An alanine on a helix of nitrogen regulatory protein P-II, from Actinomycetota, lies in the middle of the site studied here, with aromatic side chains of a nanobody gathered around it. Every structure and outcome below comes from a model that predicts structures, and none comes from a binding experiment.

Target sequence: MKLITAVIKPQKLDDVKSALRAIGVKGITVSEVSGVGRQGGHVEVYRGAEYPIDLLSKIRFEILAETKDVQPIIDAIVKSAATGQIGDGKIWVTAVEEVVRVRTGERGSAAV

Starting nanobody: QWQLVESGGGLVQAGGSLRLSCTASGFTVDKLDMGWYRQTAGNEREWVAFIFPKGWTIYADSVKGRFTISRDNAKNTVYLQMNSLKPEDTAVYYCAANRPKSDRSDDFTKYWGQGTPVTVSS

Numbering runs sequentially along each chain, without an antibody scheme. The alanine is the target's A22, on the helix that also carries D15, K17 and R21, while a second helix presents D75, A76, K79 and S80. The nanobody meets them with CDR2, CDR3 and part of its framework. Each round alters the working design, meaning the best so far, and is judged against it.

Round 1 makes the replacements K54G and W56F in CDR2, and the pair is predicted to be severely damaging. The binder's K54 forms a salt bridge with the target's D15, and W56 lies against target residues D15, A19, K79 and S80. Glycine cannot keep that bridge, and phenylalanine offers a smaller ring. The model cannot place the variant reliably, so its new contacts are unknown.

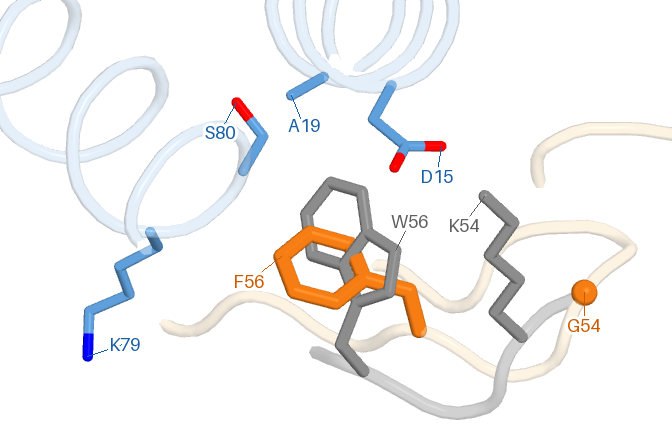
K54G and W56F near target D15, A19, K79 and S80, with old side chains in gray, new ones in orange and target residues in blue. Throughout, dashed lines are the polar contacts of just the one model drawn; the text counts only contacts that most of the models share.

Round 2 pairs K54G with N98L in CDR3, giving a design that the model finds far less likely to bind. The binder's N98 only grazes the target's R21 and A22, and no dependable pose shows what leucine does there. The removal of the salt bridge, shared with round 1, is the natural suspect.

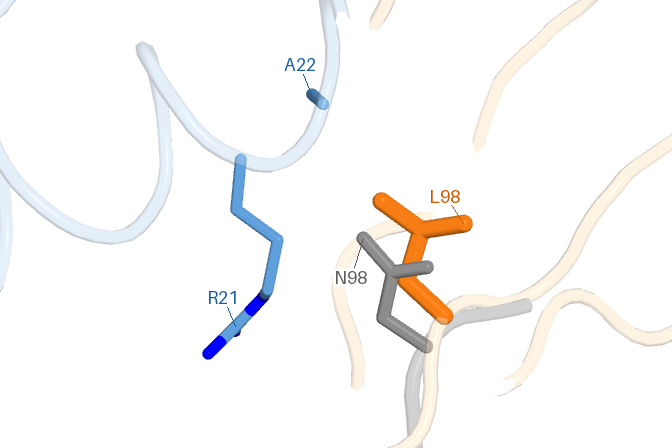
N98L beside the target's R21 and A22.

In round 3, F52L and T57I are together predicted to be very damaging. The binder's F52 covers the target's S18, A19 and A22, whereas T57 just brushes target K79. Such small helix residues leave room for a flat ring, which leucine may imitate poorly, though the variant has no settled pose to confirm this.

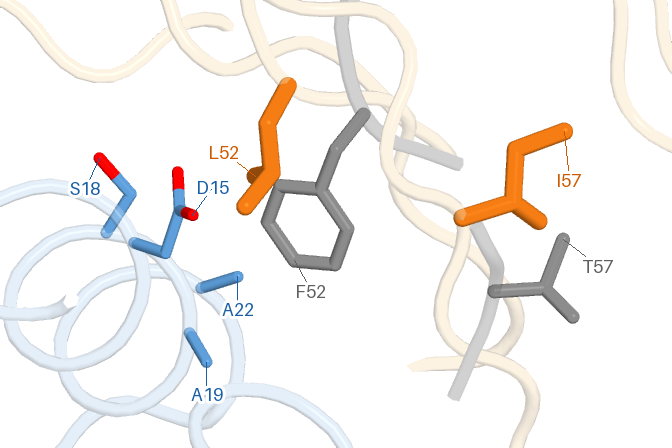
F52L and T57I with target D15, S18, A19 and A22.

Round 4 tries W56R with K110W, and binding becomes much less likely, by the model. The binder's K110 hardly reaches the target's R21 and A22, while W56 spans both helices. Arginine at 56 would bring a positive charge close to the target's K79, a possible cost that cannot be separated from the added bulk at 110.

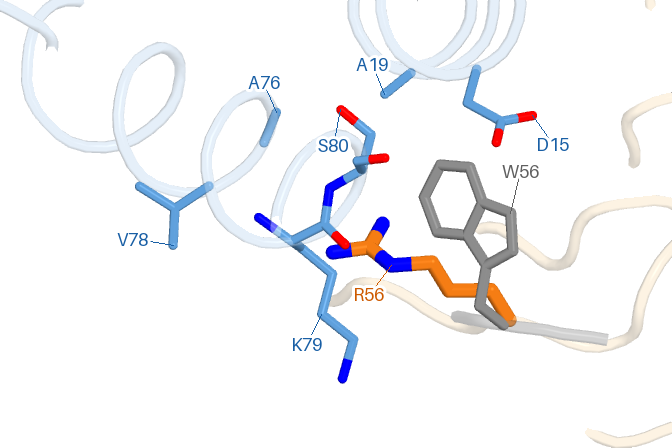
W56R laid onto the earlier pose, among target D15, A19, A76, K79 and S80.

Round 5 combines F50Y, K54A and N98I, with a heavily damaging predicted effect. The binder's F50 rests on the target's A22, where an added hydroxyl may be awkward, and alanine at 54 again removes the charge that pairs with target D15. With no trustworthy complex, the blame cannot be divided among the three.

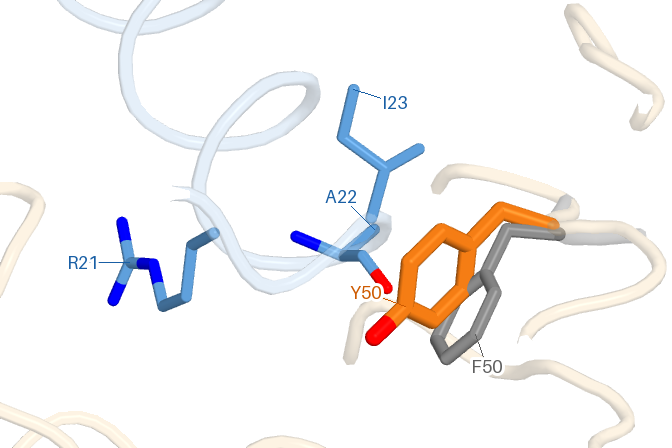
F50Y on the earlier pose, near target R21, A22 and I23.

Round 6 brings T28A and D30N in CDR1 and S105P in CDR3; the model rates the result far less likely to bind. None of the original residues touches the target consistently, so contacts do not explain this. Proline restricts the backbone and might bend CDR3 out of shape.

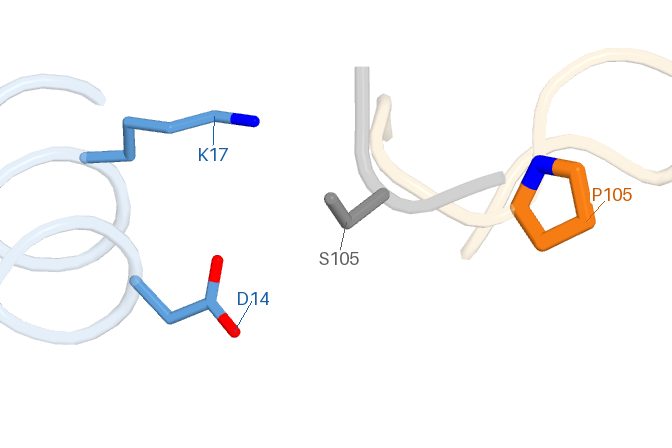
S105P on the earlier pose, with target D14 and K17.

W56M stands alone in round 7 and is predicted to be strongly damaging. A flexible chain replaces the rigid ring that lies across the target's D15, A19, K79 and S80, and the nanobody's placement becomes uncertain. This suggests that being hydrophobic is not enough at position 56. The starting sequence is still the working design.

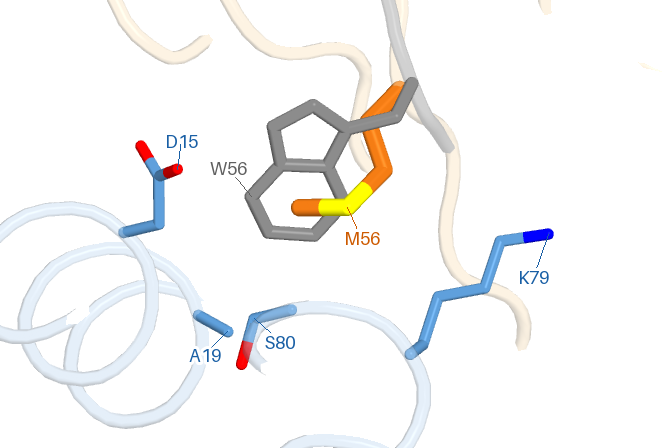
W56M on the earlier pose, facing target D15, A19, K79 and S80.

Round 8 joins W56F with N98L, and the combination is predicted to be advantageous. F56 keeps the target's D15, K79 and S80 but gives up A19, and L98 now presses against target A22. The binder's I58 also gains contact with target A76, and its D61 with target P72. Leucine plausibly suits the alanine's methyl group better than a polar amide does, though neither replacement is isolated. Both enter the working design. Each appeared earlier alongside K54G, which strengthens the case against that glycine.

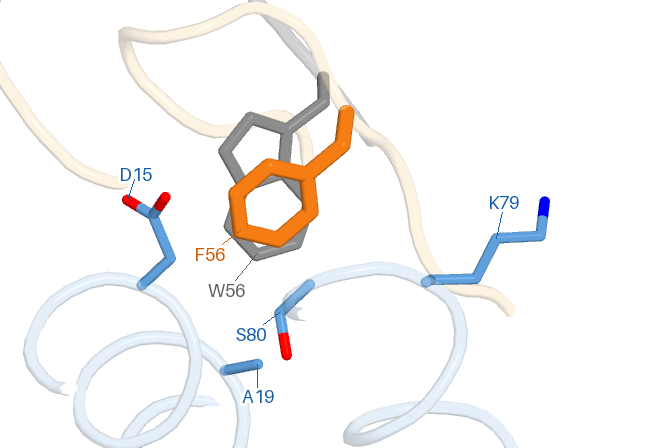
W56F against target D15, A19, K79 and S80.

Round 9 makes F56D, which leaves the nanobody much less likely to bind, by the model. Aspartate removes the ring that meets the target's D15, K79 and S80, and no clear pose emerges. Lost packing and repulsion from D15 are both reasonable explanations, and F56 stays.

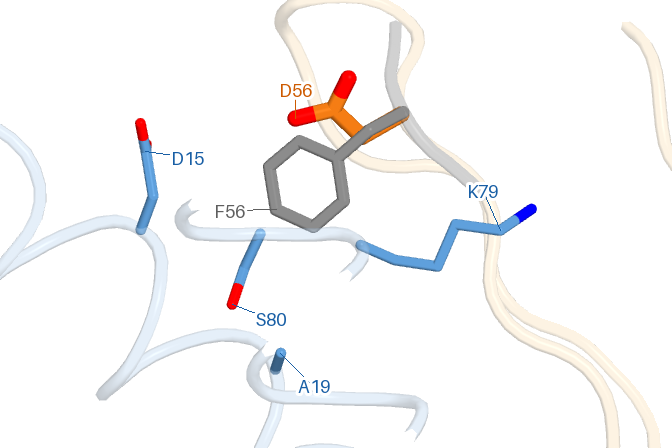
F56D on the earlier pose, with target D15, A19, K79 and S80.

K54G, T57L and D106G arrive together in round 10, and the prediction is of severe damage. The glycines remove the binder's salt bridges from K54 to target D15 and from D106 to target K17, and may also loosen their loops. T57 has little contact to lose, but its share is unknown.

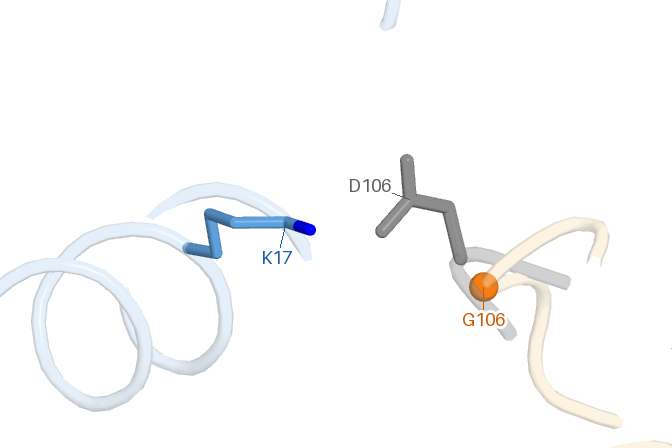
D106G on the earlier pose, beside target K17.

Round 11 tests F52I alone, and the model makes binding far less likely. The ring over the target's S18, A19 and A22 gives way to a branched chain, and the complex is no longer well defined. As isoleucine is also hydrophobic, the flat shape of phenylalanine is probably what matters, in agreement with round 3.

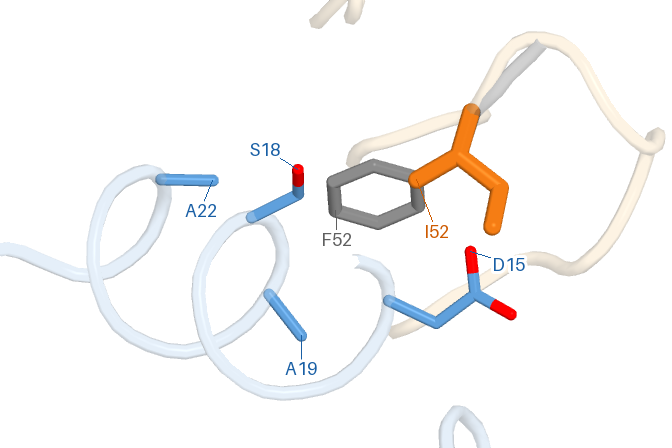
F52I on the earlier pose, over target D15, S18, A19 and A22.

Round 12 introduces S105Y, a replacement predicted to be advantageous. Where serine has no lasting contact, tyrosine lies against the target's K17, L20, R21, V25 and I28. It hydrogen bonds to the backbone of L20, R21 and V25, and its own backbone bonds to R21. The backbone of the binder's D103 gains a hydrogen bond to target K17, while the D106 salt bridge and the contact of D61 with target P72 disappear. A ring with a polar tip appears to suit this mix of nonpolar side chains and exposed backbone, and Y105 is carried forward.

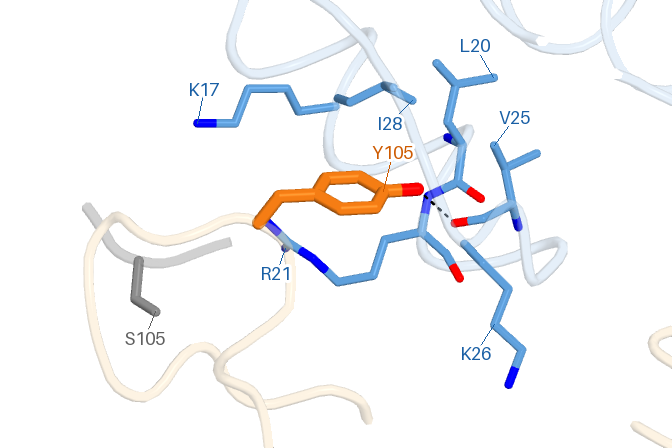
S105Y, with the old binder laid onto the new pose, among target K17, L20, R21, V25 and I28.

In round 13, F50W by itself is predicted to be highly damaging. F50 sits on the target's A22, and the model finds no convincing arrangement with tryptophan there. The larger ring may not fit among its present neighbours, so the working design keeps F50.

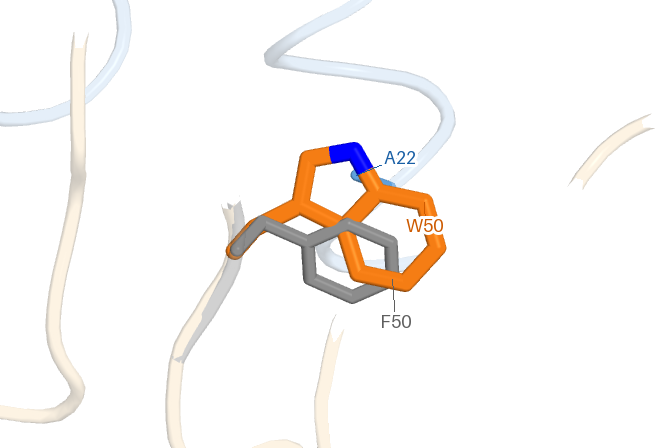
F50W on the earlier pose, next to target A22.

Round 14 applies D33E, L98F and Y105E, and the variant is far less likely to bind, by the model. The binder's D33 only skims the target's S18 and R21, and L98 by now touches both R21 and A22 of the target. Glutamate at 105 gives up the tyrosine's broad packing, probably a major cost, although crowding at 98 could contribute.

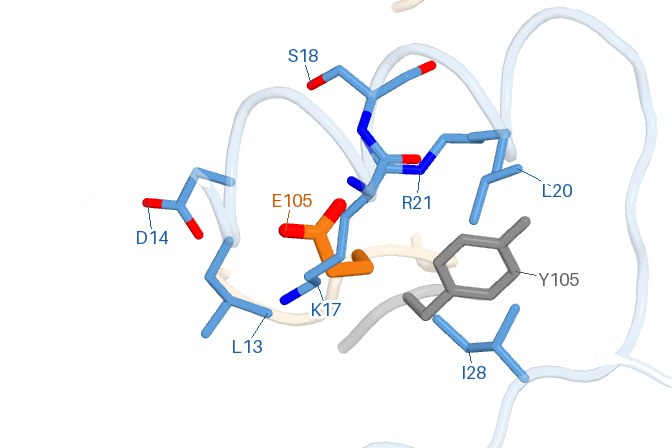
Y105E on the earlier pose, near target K17, L20, R21 and I28.

Round 15 makes I58L, which is predicted to be tolerated, with essentially no change. Leucine keeps the target's A76 and K79 and trades I23 for A19, while the binder's F56 shifts from target D15 to A19. The exchanges seem to cancel, and the working design retains I58.

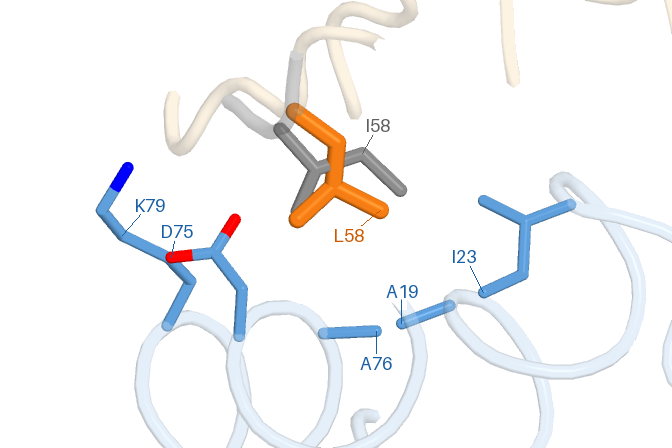
I58L among target A19, I23, D75, A76 and K79.

D33Q and Y105Q make up round 16 and are predicted to do great damage. Glutamine can form hydrogen bonds, but it lacks the ring that fits against the target's L20, V25 and I28. That is a plausible cause, although position 33 changes too and the pose is unresolved.

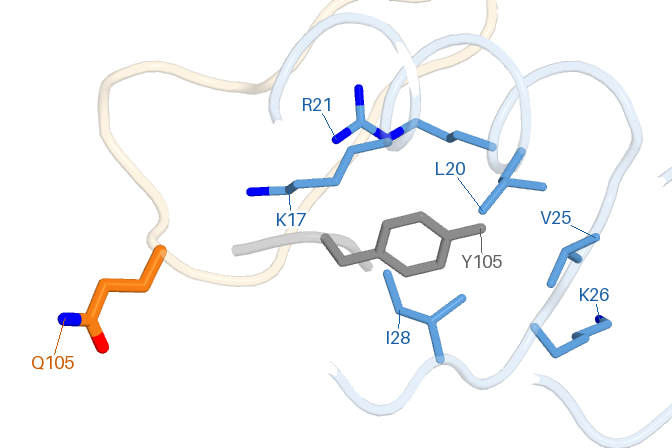
Y105Q on the earlier pose, with target K17, L20, R21, V25 and I28.

With F52L, Y105T and F108Y in round 17, modelled binding is much less likely. The binder loses its ring over the target's S18, A19 and A22, shortens the side chain reaching target V25 and I28, and adds a hydroxyl to the ring on target R21. Any of these could explain the lack of a credible pose, and none is kept.

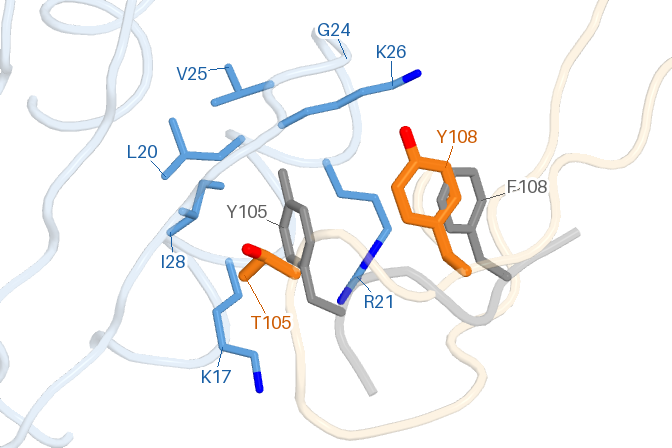
Y105T and F108Y near target K17, L20, R21, V25 and I28.

Round 18 combines F50W, I58L and D103R, and the design is more likely to bind, by the model. W50 rests on the target's A22 and adds a hydrogen bond to its backbone, which phenylalanine's ring cannot donate. L58 meets target A19, A76 and K79, and F56 regains A19. R103 preserves the backbone hydrogen bond to target K17, while Y105 loses its bond to target L20.

Since F50W alone is predicted to be very damaging and I58L alone neutral, the gain seems to depend on context. Leucine may make room for tryptophan, or D103R, never tried alone, may contribute. All three are carried forward.

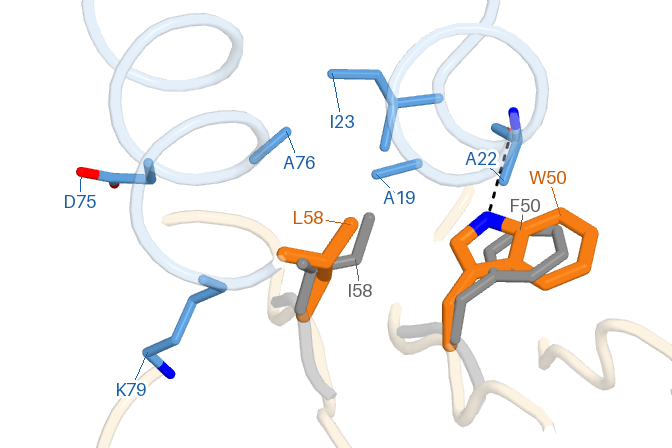
F50W and I58L with target A19, A22, I23, A76 and K79.

The working design after this round is the best overall and is far more likely to bind than the start, by the model. It carries F50W, W56F, I58L, N98L, D103R and S105Y, and its interface is predicted with confidence.

Final nanobody: QWQLVESGGGLVQAGGSLRLSCTASGFTVDKLDMGWYRQTAGNEREWVAWIFPKGFTLYADSVKGRFTISRDNAKNTVYLQMNSLKPEDTAVYYCAALRPKSRRYDDFTKYWGQGTPVTVSS

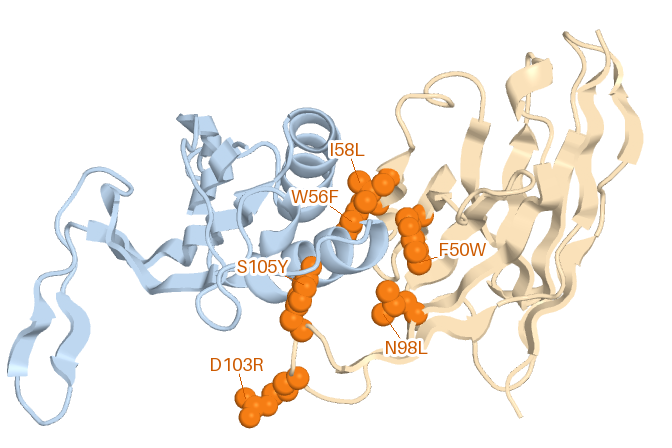
The whole final complex, with the target in pale blue, the binder in pale orange and side chains that differ from the start as orange spheres.

Against this target, the predictions favor aromatic rings laid over the small residues of the helix. The binder's F52 covers target S18, A19 and A22, and a ring at 56, phenylalanine in the best design, reaches across to target K79 and S80. Tyrosine at 105, the only replacement predicted to help on its own, combines packing with hydrogen bonds to the target backbone at R21 and V25. Leucine or isoleucine serves at 58, while L98 and F108 lie against target R21 and W47 against target I23. Tryptophan at 50 is favored only in the company of L58 and R103.

Around this core, the favored designs keep lysines at 54 and 64, opposite the target's D15 and D75. The predictions argue against aliphatic residues at 52 and flexible or charged ones at 56. On the less direct evidence of combined replacements, they also discourage removing the charge at 54 or exchanging Y105 for a smaller polar side chain.